The target is a nucleotidyltransferase from Pseudomonadota.

Target sequence: MAQQERFLLALQHFDKALARLHEVLAEPTETAIVRDALIQRFEFTFEAAWKAAYRWLRARGNDVDEEAAAVIPEAFARRLIADEKGWGDMRRFRNKTSHTYDEALAMQVAAFVRQDSVRLFEALLATLRERSA

Starting nanobody, numbered sequentially along the chain: QVQLVESGGGSAQPGGSLRLSCAVSGSISNIRLVGWFRQAPGKQRELVARILTVDGYTNYADSVKGRFTISRDNGWNTVYLQSNSLKPEDSAVYYCNVIAYSRELGTVNFYWGQGTQVTVSS

This is the structural model for those sequences.
């Protein structure tokens, strides 16, 4: 039973989600369709990322609630992430995109994903891999 | 930093084949994707083929499906594009592209090669 097995599966899902986000980032021109795909893959990757952190914490006996707002501060406290503000900003953008959508918000989120989100995801993935034993 | 050196371009007859190579070197780990793009005169650069390091998933432009194959060696030191059944419309400069994460610098970087010309006679 296998909190560790659940963690390794979640890590794999996060790894794949992040790879799919990179596919859209590699598109040479940001059309509206590319931007919509970018936001969708950001949302999926954000969910996969904090859930992988959640499973890491659970595998180590941490009783954190399974929600991003609870996991992010605990991941920062356990040094899984270094930029708690950046992760908080990601959560706020994720929440905004699930409620309403307009072009101005979409452009703002896409810029944030390109500048910040991807490196924040990569840093977490690298840290989780280093600590996956 | 990552250095990309393309080779294998040149001239071909319609129906011919070329194998493009991209040598990937430098102090790099955590390559996320490798891809081939092409640009013909007066056109935008377009995706030809892409492979993900996480699981080997490949994606191809519709215009090359069934004719082109992306592959790599085990260490991701060289990535290939086997280009079969070439058409005049395949004439373009072909570019290798790598996306990688530097754990040391905390950055995600996009690398492009210099390009290699493929010319298919009409």
């Amino acid at each position: 039973m296998a909190q560790q097995e659940r963690f390794l599966l979640a890590l794999q899902h996060f790894d794949k989600a992040l790879a799919r986000l990179h596919e859209v980032l590699a598109e040479p021109t940001e059309t509206a369709i590319v931007r919509d795909a970018l936001i969708q893959r950001f949302e999926f990757t954000f969910e996969a990322a904090w859930k992988a952190a959640y499973r890491w914490l659970r595998a180590r006996g941490n009783d954190v609630d399974e929600e991003a707002a609870a996991v992010i501060p605990e991941a920062f406290a356990r040094r899984l992430i270094a930029d708690e503000k950046g992760w908080g900003d990601m959560r706020r953008f994720r929440n905004k995109t699930s409620h309403t959508y307009d072009e101005a918000l979409a452009m703002q989120v896409a810029a944030f994903v390109r500048q910040d989100s991807v490196r924040l995801f990569e840093a977490l993935l690298a840290t989780l891999r280093e600590r996956s034993a | 930093q990552v250095q990309l050196v393309e080779s294998g371009g040149g001239s071909a007859q319609p129906g011919g084949s070329l194998r493009l190579s991209c040598a990937v070197s430098g102090s790099i780990s955590n390559i996320r994707l490798v891809g081939w793009f092409r640009q013909a005169p007066g056109k935008q650069r377009e995706l030809v083929a892409r492979i993900l390091t996480v699981d080997g998933y490949t994606n191809y432009a519709d215009s090359v499906k069934g004719r082109f194959t992306i592959s790599r060696d085990n260490g991701w030191n060289t990535v290939y594009l086997q280009s079969n059944s070439l058409k005049p419309e395949d004439s373009a400069v072909y570019y290798c592209n790598v996306i990688a994460y530097s754990r040391e610098l905390g950055t995600v970087n996009f690398y492009w090669g210099q390009g290699t010309q493929v010319t298919v006679s009409s």

Every structure and binding verdict here comes from computation rather than measurement.

What does N59→K/F110→I do to the nanobody? N59 in CDR2 only grazes target E23, while F110 in CDR3 rests against target L25.

Result: Predicted binding is essentially unchanged, so the starting design remains the parent, the one we build on. K59 just brushes target E23 and E27, and I110 makes no lasting contact, suggesting that neither position contributes much.

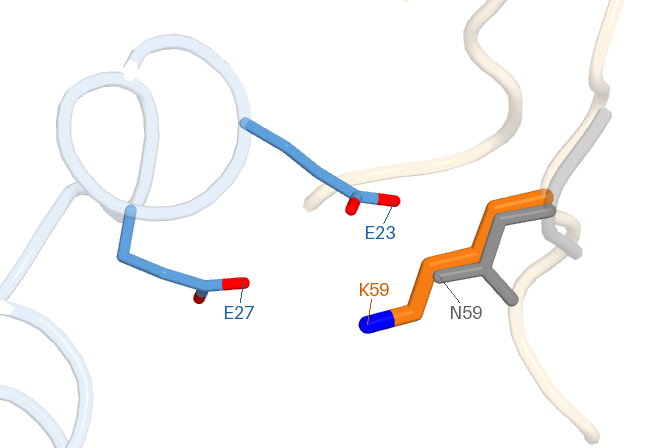
N59→K near target E23 and E27, with the old side chain gray, the new one orange and target residues blue. The close-ups each come from a single predicted structure, whose polar contacts are dashed; a bond that most other predictions lack is treated as absent in the text.

How about L52→T? This CDR2 leucine lies against target A19 and R20.

Result: The calculation disfavors it. T52 keeps the contact with target A19 and hydrogen-bonds to R20, but binder F37, V54 and F110 each lose a contact, which may outweigh the new bond.

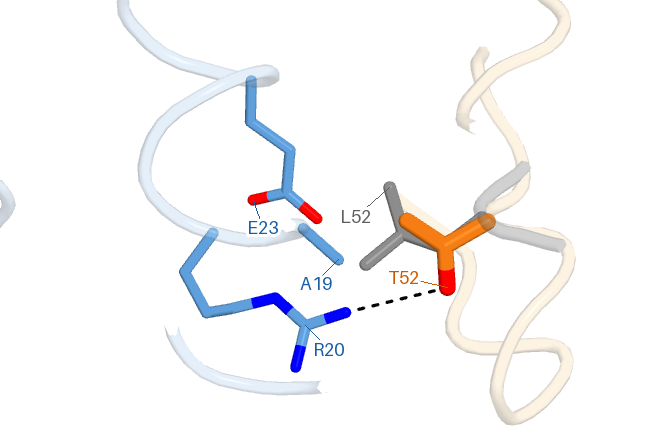
L52→T beside target A19, R20 and E23.

What happens with R32→K/I99→H? R32 in CDR1 forms salt bridges with target D15 and E122, bonds to the D15 backbone and touches H22, while sitting near the positive R129. I99 in CDR3 touches target H22 and A26.

Result: Predicted binding is stronger, and this candidate becomes the parent. K32 gives up target D15 but keeps H22 and E122, and no longer crowds R129. H99 adds a hydrogen bond to target H22, and binder Y101 gains contacts with target H22 and V118, though a few others disappear. Less charge repulsion and the new bond could both help.

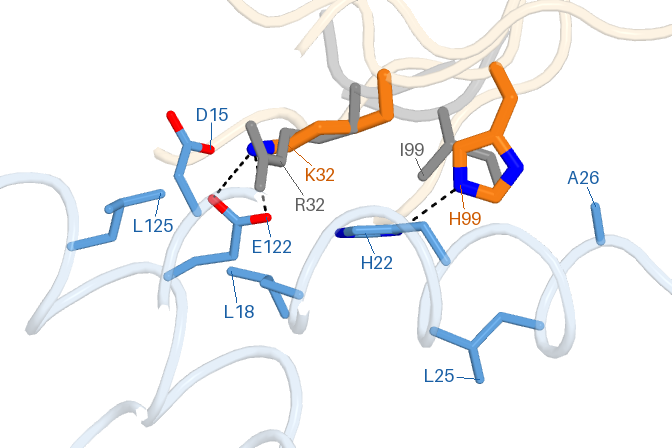
R32→K/I99→H with target D15, H22, A26 and E122.

And K32→R/H99→V? The lysine pairs with target E122 and touches H22; the histidine bonds to target H22 and touches A26.

Result: This pair is strongly disfavored by the calculation. The nanobody shifts, R32 again approaches target R129, and V99 touches target H22 without a hydrogen bond. That fits the previous explanation, without separating the two effects.

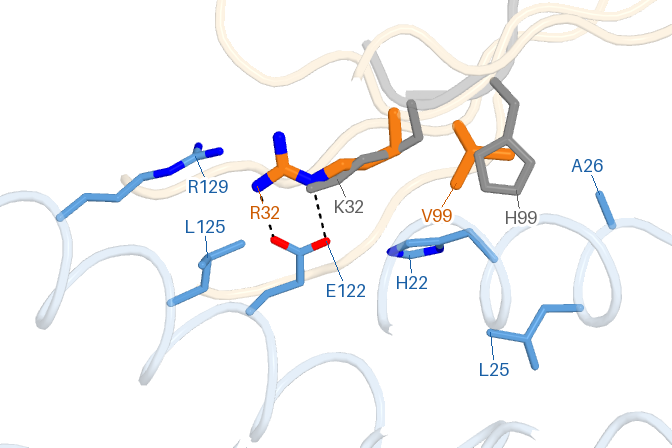
K32→R/H99→V with target H22, E122 and R129.

How does L33→F/L52→V fare? L33 in CDR1 leans on target E23, and L52 on target A19 and R20.

Result: Predicted binding is much weaker. F33 spreads across target H22, E23 and A26, while V52 touches only target E23. Binder H99 loses target A26 and binder V54 loses target A19, so the reshaped surface may unseat useful neighbors.

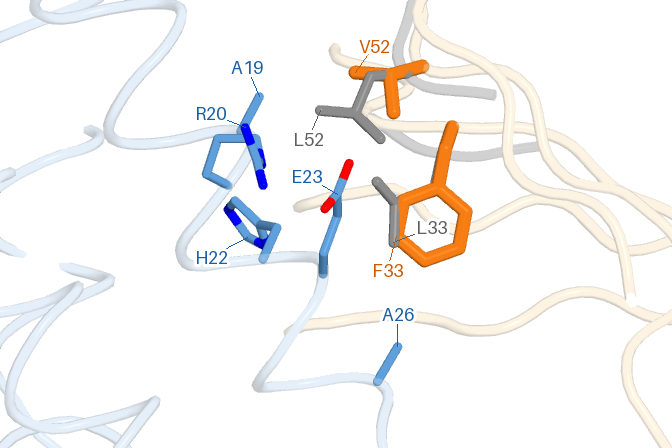
L33→F/L52→V among target A19, R20, H22, E23 and A26.

What about K32→G/Y101→F? K32 contacts target H22 and E122, and Y101 in CDR3 nestles against target H22, V118 and E122.

Result: The calculation heavily disfavors this candidate and finds no reliable placement for it. Losing the lysine's charge, loosening CDR1 with glycine or removing the tyrosine hydroxyl could each be responsible.

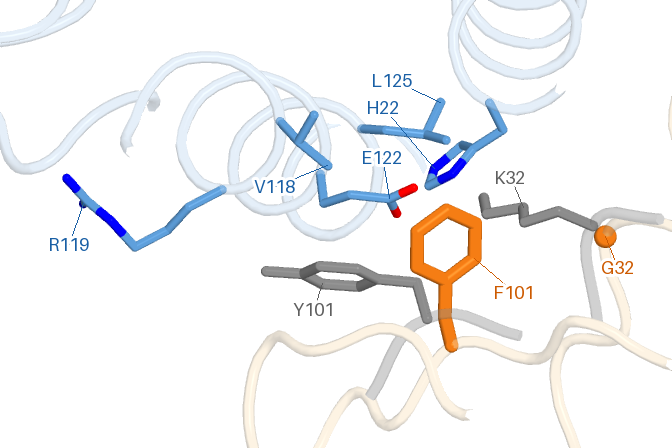
K32→G/Y101→F laid onto the parent's pose, near target H22, V118 and E122.

What comes of L33→N/G106→Q/F110→N? In this parent, L33 touches target E23, F110 touches target A26, and G106 in CDR3 has no consistent partner.

Result: The trio is favored by the calculation and is carried forward. N33 hydrogen-bonds to the backbone of target H22, while Q106 skims target R119 and N110 skims target L25 and A26. Binder F37 and R50 recover contacts with target P28 and E23, respectively. A small amide meeting the backbone is a plausible benefit, although no mutation is tested alone.

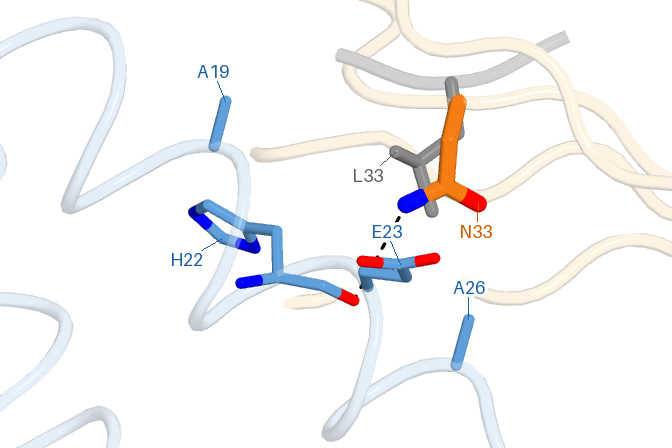
L33→N beside target A19, H22, E23 and A26.

Does L52→F change anything? The leucine now sits against target E23.

Result: Predicted binding weakens. The ring reaches target A19, R20 and E23, and binder R50 and D55 gain salt bridges. These added contacts do not explain the decline.

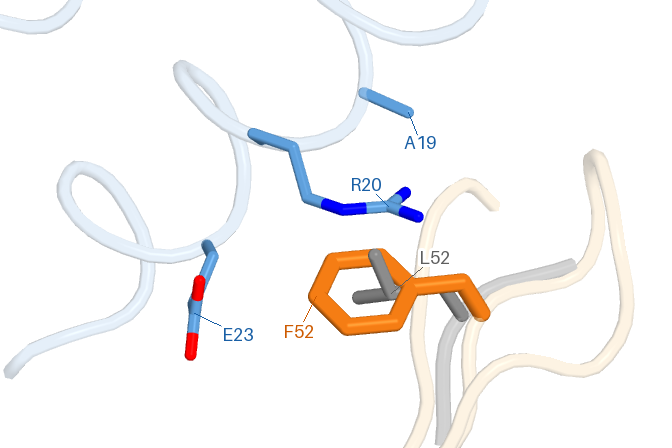
L52→F beside target A19, R20 and E23.

What does L52→T do in the current parent, where the leucine's partner is target E23?

Result: This time predicted binding is stronger, and T52 joins the parent. Its hydroxyl hydrogen-bonds to target E23, binder R50 bonds to that glutamate's backbone, and binder D55 forms a salt bridge with target R20. The same mutation was disfavored earlier, when it bonded to target R20 instead. The intervening mutations seem to have changed which partner it can use.

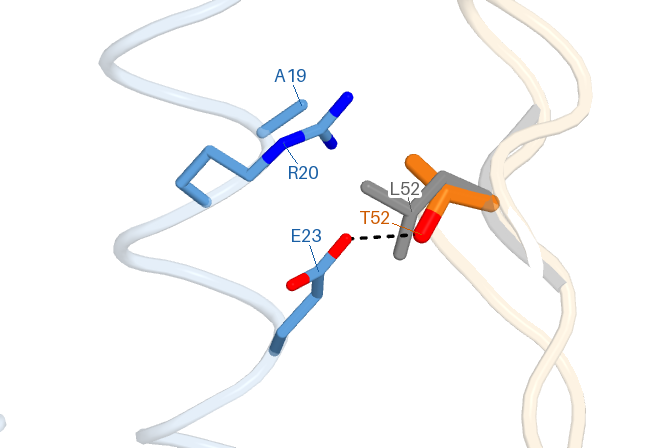
L52→T with target A19, R20 and E23.

Where does V54→G/Y101→P lead? V54 in CDR2 covers target D15, K16 and A19, while Y101 now spans target H22, V118, R119 and E122.

Result: Predicted binding drops sharply, with no dependable bound structure. Both mutations remove packing surface and could alter loop shape, so either might be the cause.

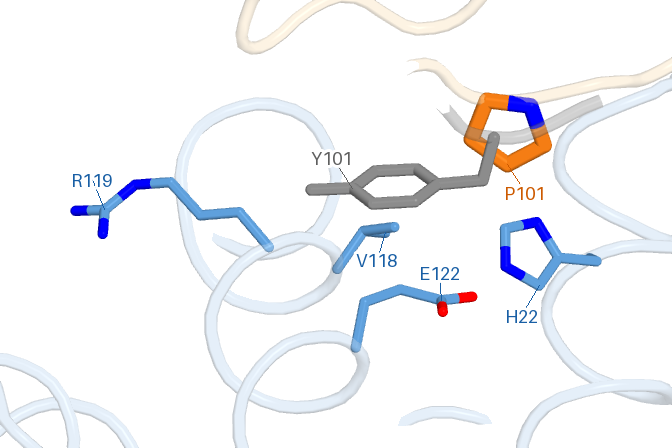
Y101→P laid onto the parent's pose, near target H22, V118, R119 and E122.

What if the mutations are T52→Y/H99→Y/R103→Y? T52 bonds to target E23, and H99 bonds to target H22 while touching L25 and A26. R103 in CDR3 lies on target A126 and pairs with E130.

Result: The candidate is strongly disfavored, and the calculation cannot settle on a pose. The tyrosines may be too bulky at 52 and 99, and Y103 cannot form a salt bridge.

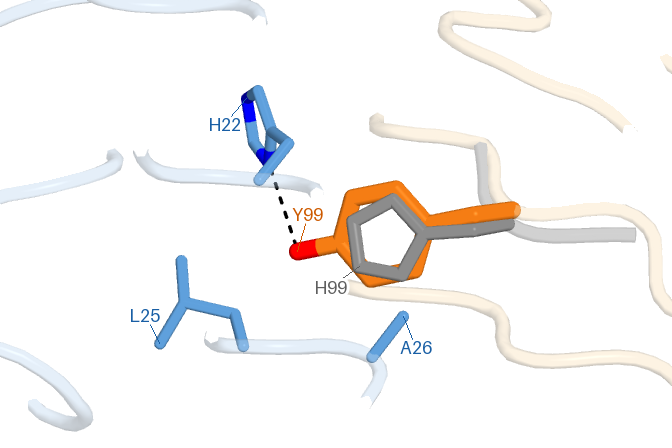
H99→Y with target H22, L25 and A26.

How does T52→M/D55→N/H99→L compare? The original side chains supply a hydrogen bond to target E23, a CDR2 salt bridge to target R20 and a hydrogen bond to target H22, respectively.

Result: Far weaker binding is predicted. The nanobody adopts a different pose in which none of the new residues keeps hold of the target. Those polar links probably help position it.

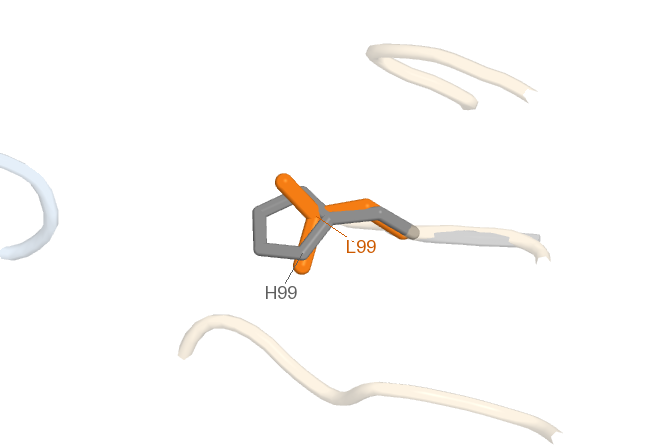
H99→L with the parent laid onto the new pose, and no target residue close enough to draw.

What is the effect of Y101→A/N110→I? Y101 fits against target H22, V118, R119 and E122, whereas N110 hardly reaches target L25 and A26.

Result: The calculation disfavors it by a wide margin, leaving the pose uncertain. Losing the aromatic ring is the likelier cause, since an earlier candidate tolerated I110, albeit in another background.

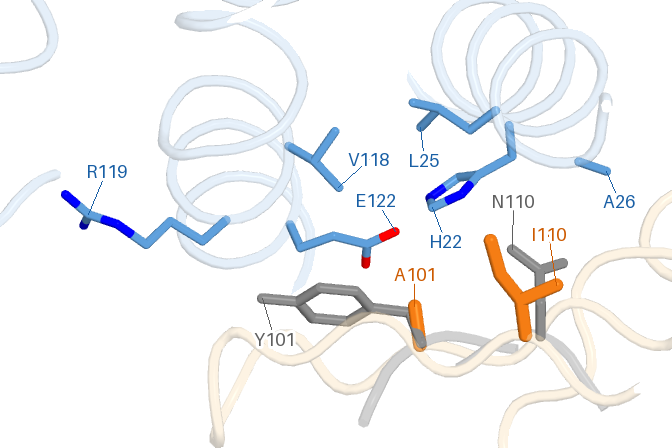
Y101→A/N110→I laid onto the parent's pose, near target H22, L25, A26, V118 and E122.

And T52→M/Y101→W? T52 holds target E23 by a hydrogen bond, and Y101 bridges target H22 and the helix bearing V118, R119 and E122.

Result: Predicted binding is weaker. M52 touches target E23 without bonding, W101 loses target H22, and binder R103 slips off target A126. A new hydrogen bond from binder N59 to target E23 apparently does not compensate.

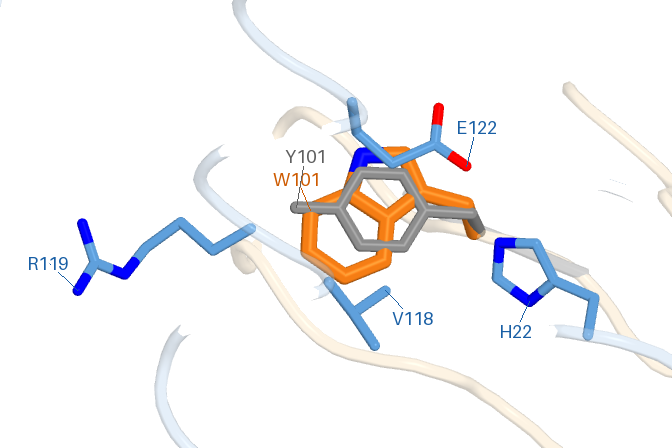
Y101→W with target H22, V118, R119 and E122.

What follows from R50→N/V54→Y/N110→V? R50 in CDR2 touches target E23, bonds to its backbone and pairs with E27. V54 meets target D15, K16 and A19, and N110 grazes target L25 and A26.

Result: This set is heavily disfavored by the calculation, and no trustworthy complex emerges. Removing the charge at 50 or adding bulk at 54 could explain it.

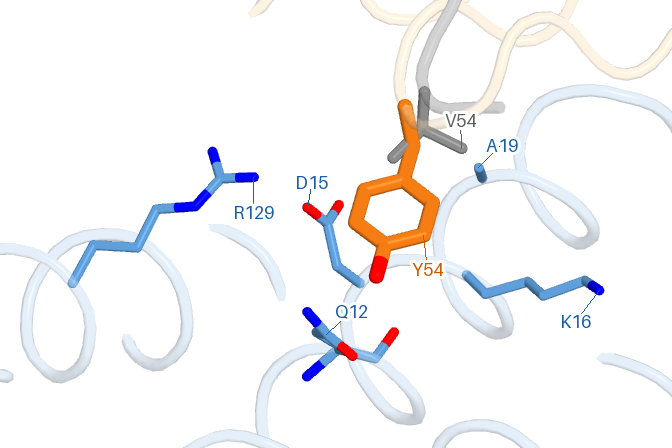
V54→Y with target D15, K16 and A19.

The best design overall carries R32→K/L33→N/L52→T/I99→H/G106→Q/F110→N. Its predicted binding is far stronger than the starting nanobody's, and its interface is modelled with confidence.

Final sequence: QVQLVESGGGSAQPGGSLRLSCAVSGSISNIKNVGWFRQAPGKQRELVARITTVDGYTNYADSVKGRFTISRDNGWNTVYLQSNSLKPEDSAVYYCNVHAYSRELQTVNNYWGQGTQVTVSS

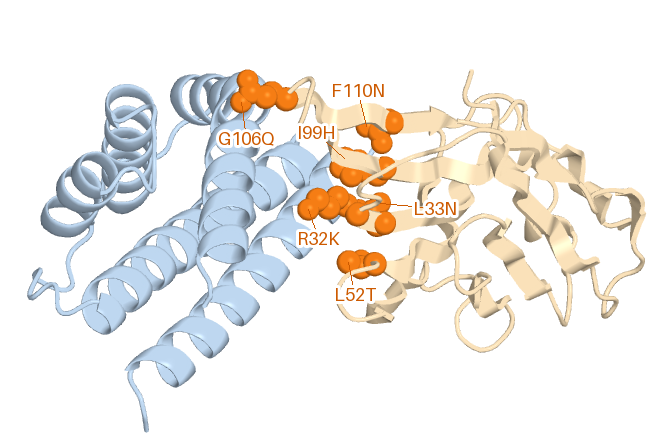
The final complex, with the target pale blue, the binder pale orange and side chains that differ from the start as orange spheres.

On this target, the predictions favor compact polar side chains facing the helix that carries H22 and E23: binder N33 and H99 for target H22, and binder T52 for target E23, though threonine helps only in the later background. They also favor keeping binder Y101 across two target helices and a modest hydrophobic residue, V54, against target A19. Around these sit matched charges, with binder K32, R50, D55 and R103 meeting target E122, E27, R20 and E130, respectively. Framework F37, R45 and W112 touch target P28 but were never varied, and binder position 110 appears to need no large side chain.

The predictions argue against bulky residues at binder position 52, replacing H99 or Y101, removing the salt bridges, or placing an arginine near target R129. Most of these warnings come from combined mutations, so the blame on any single position remains an inference.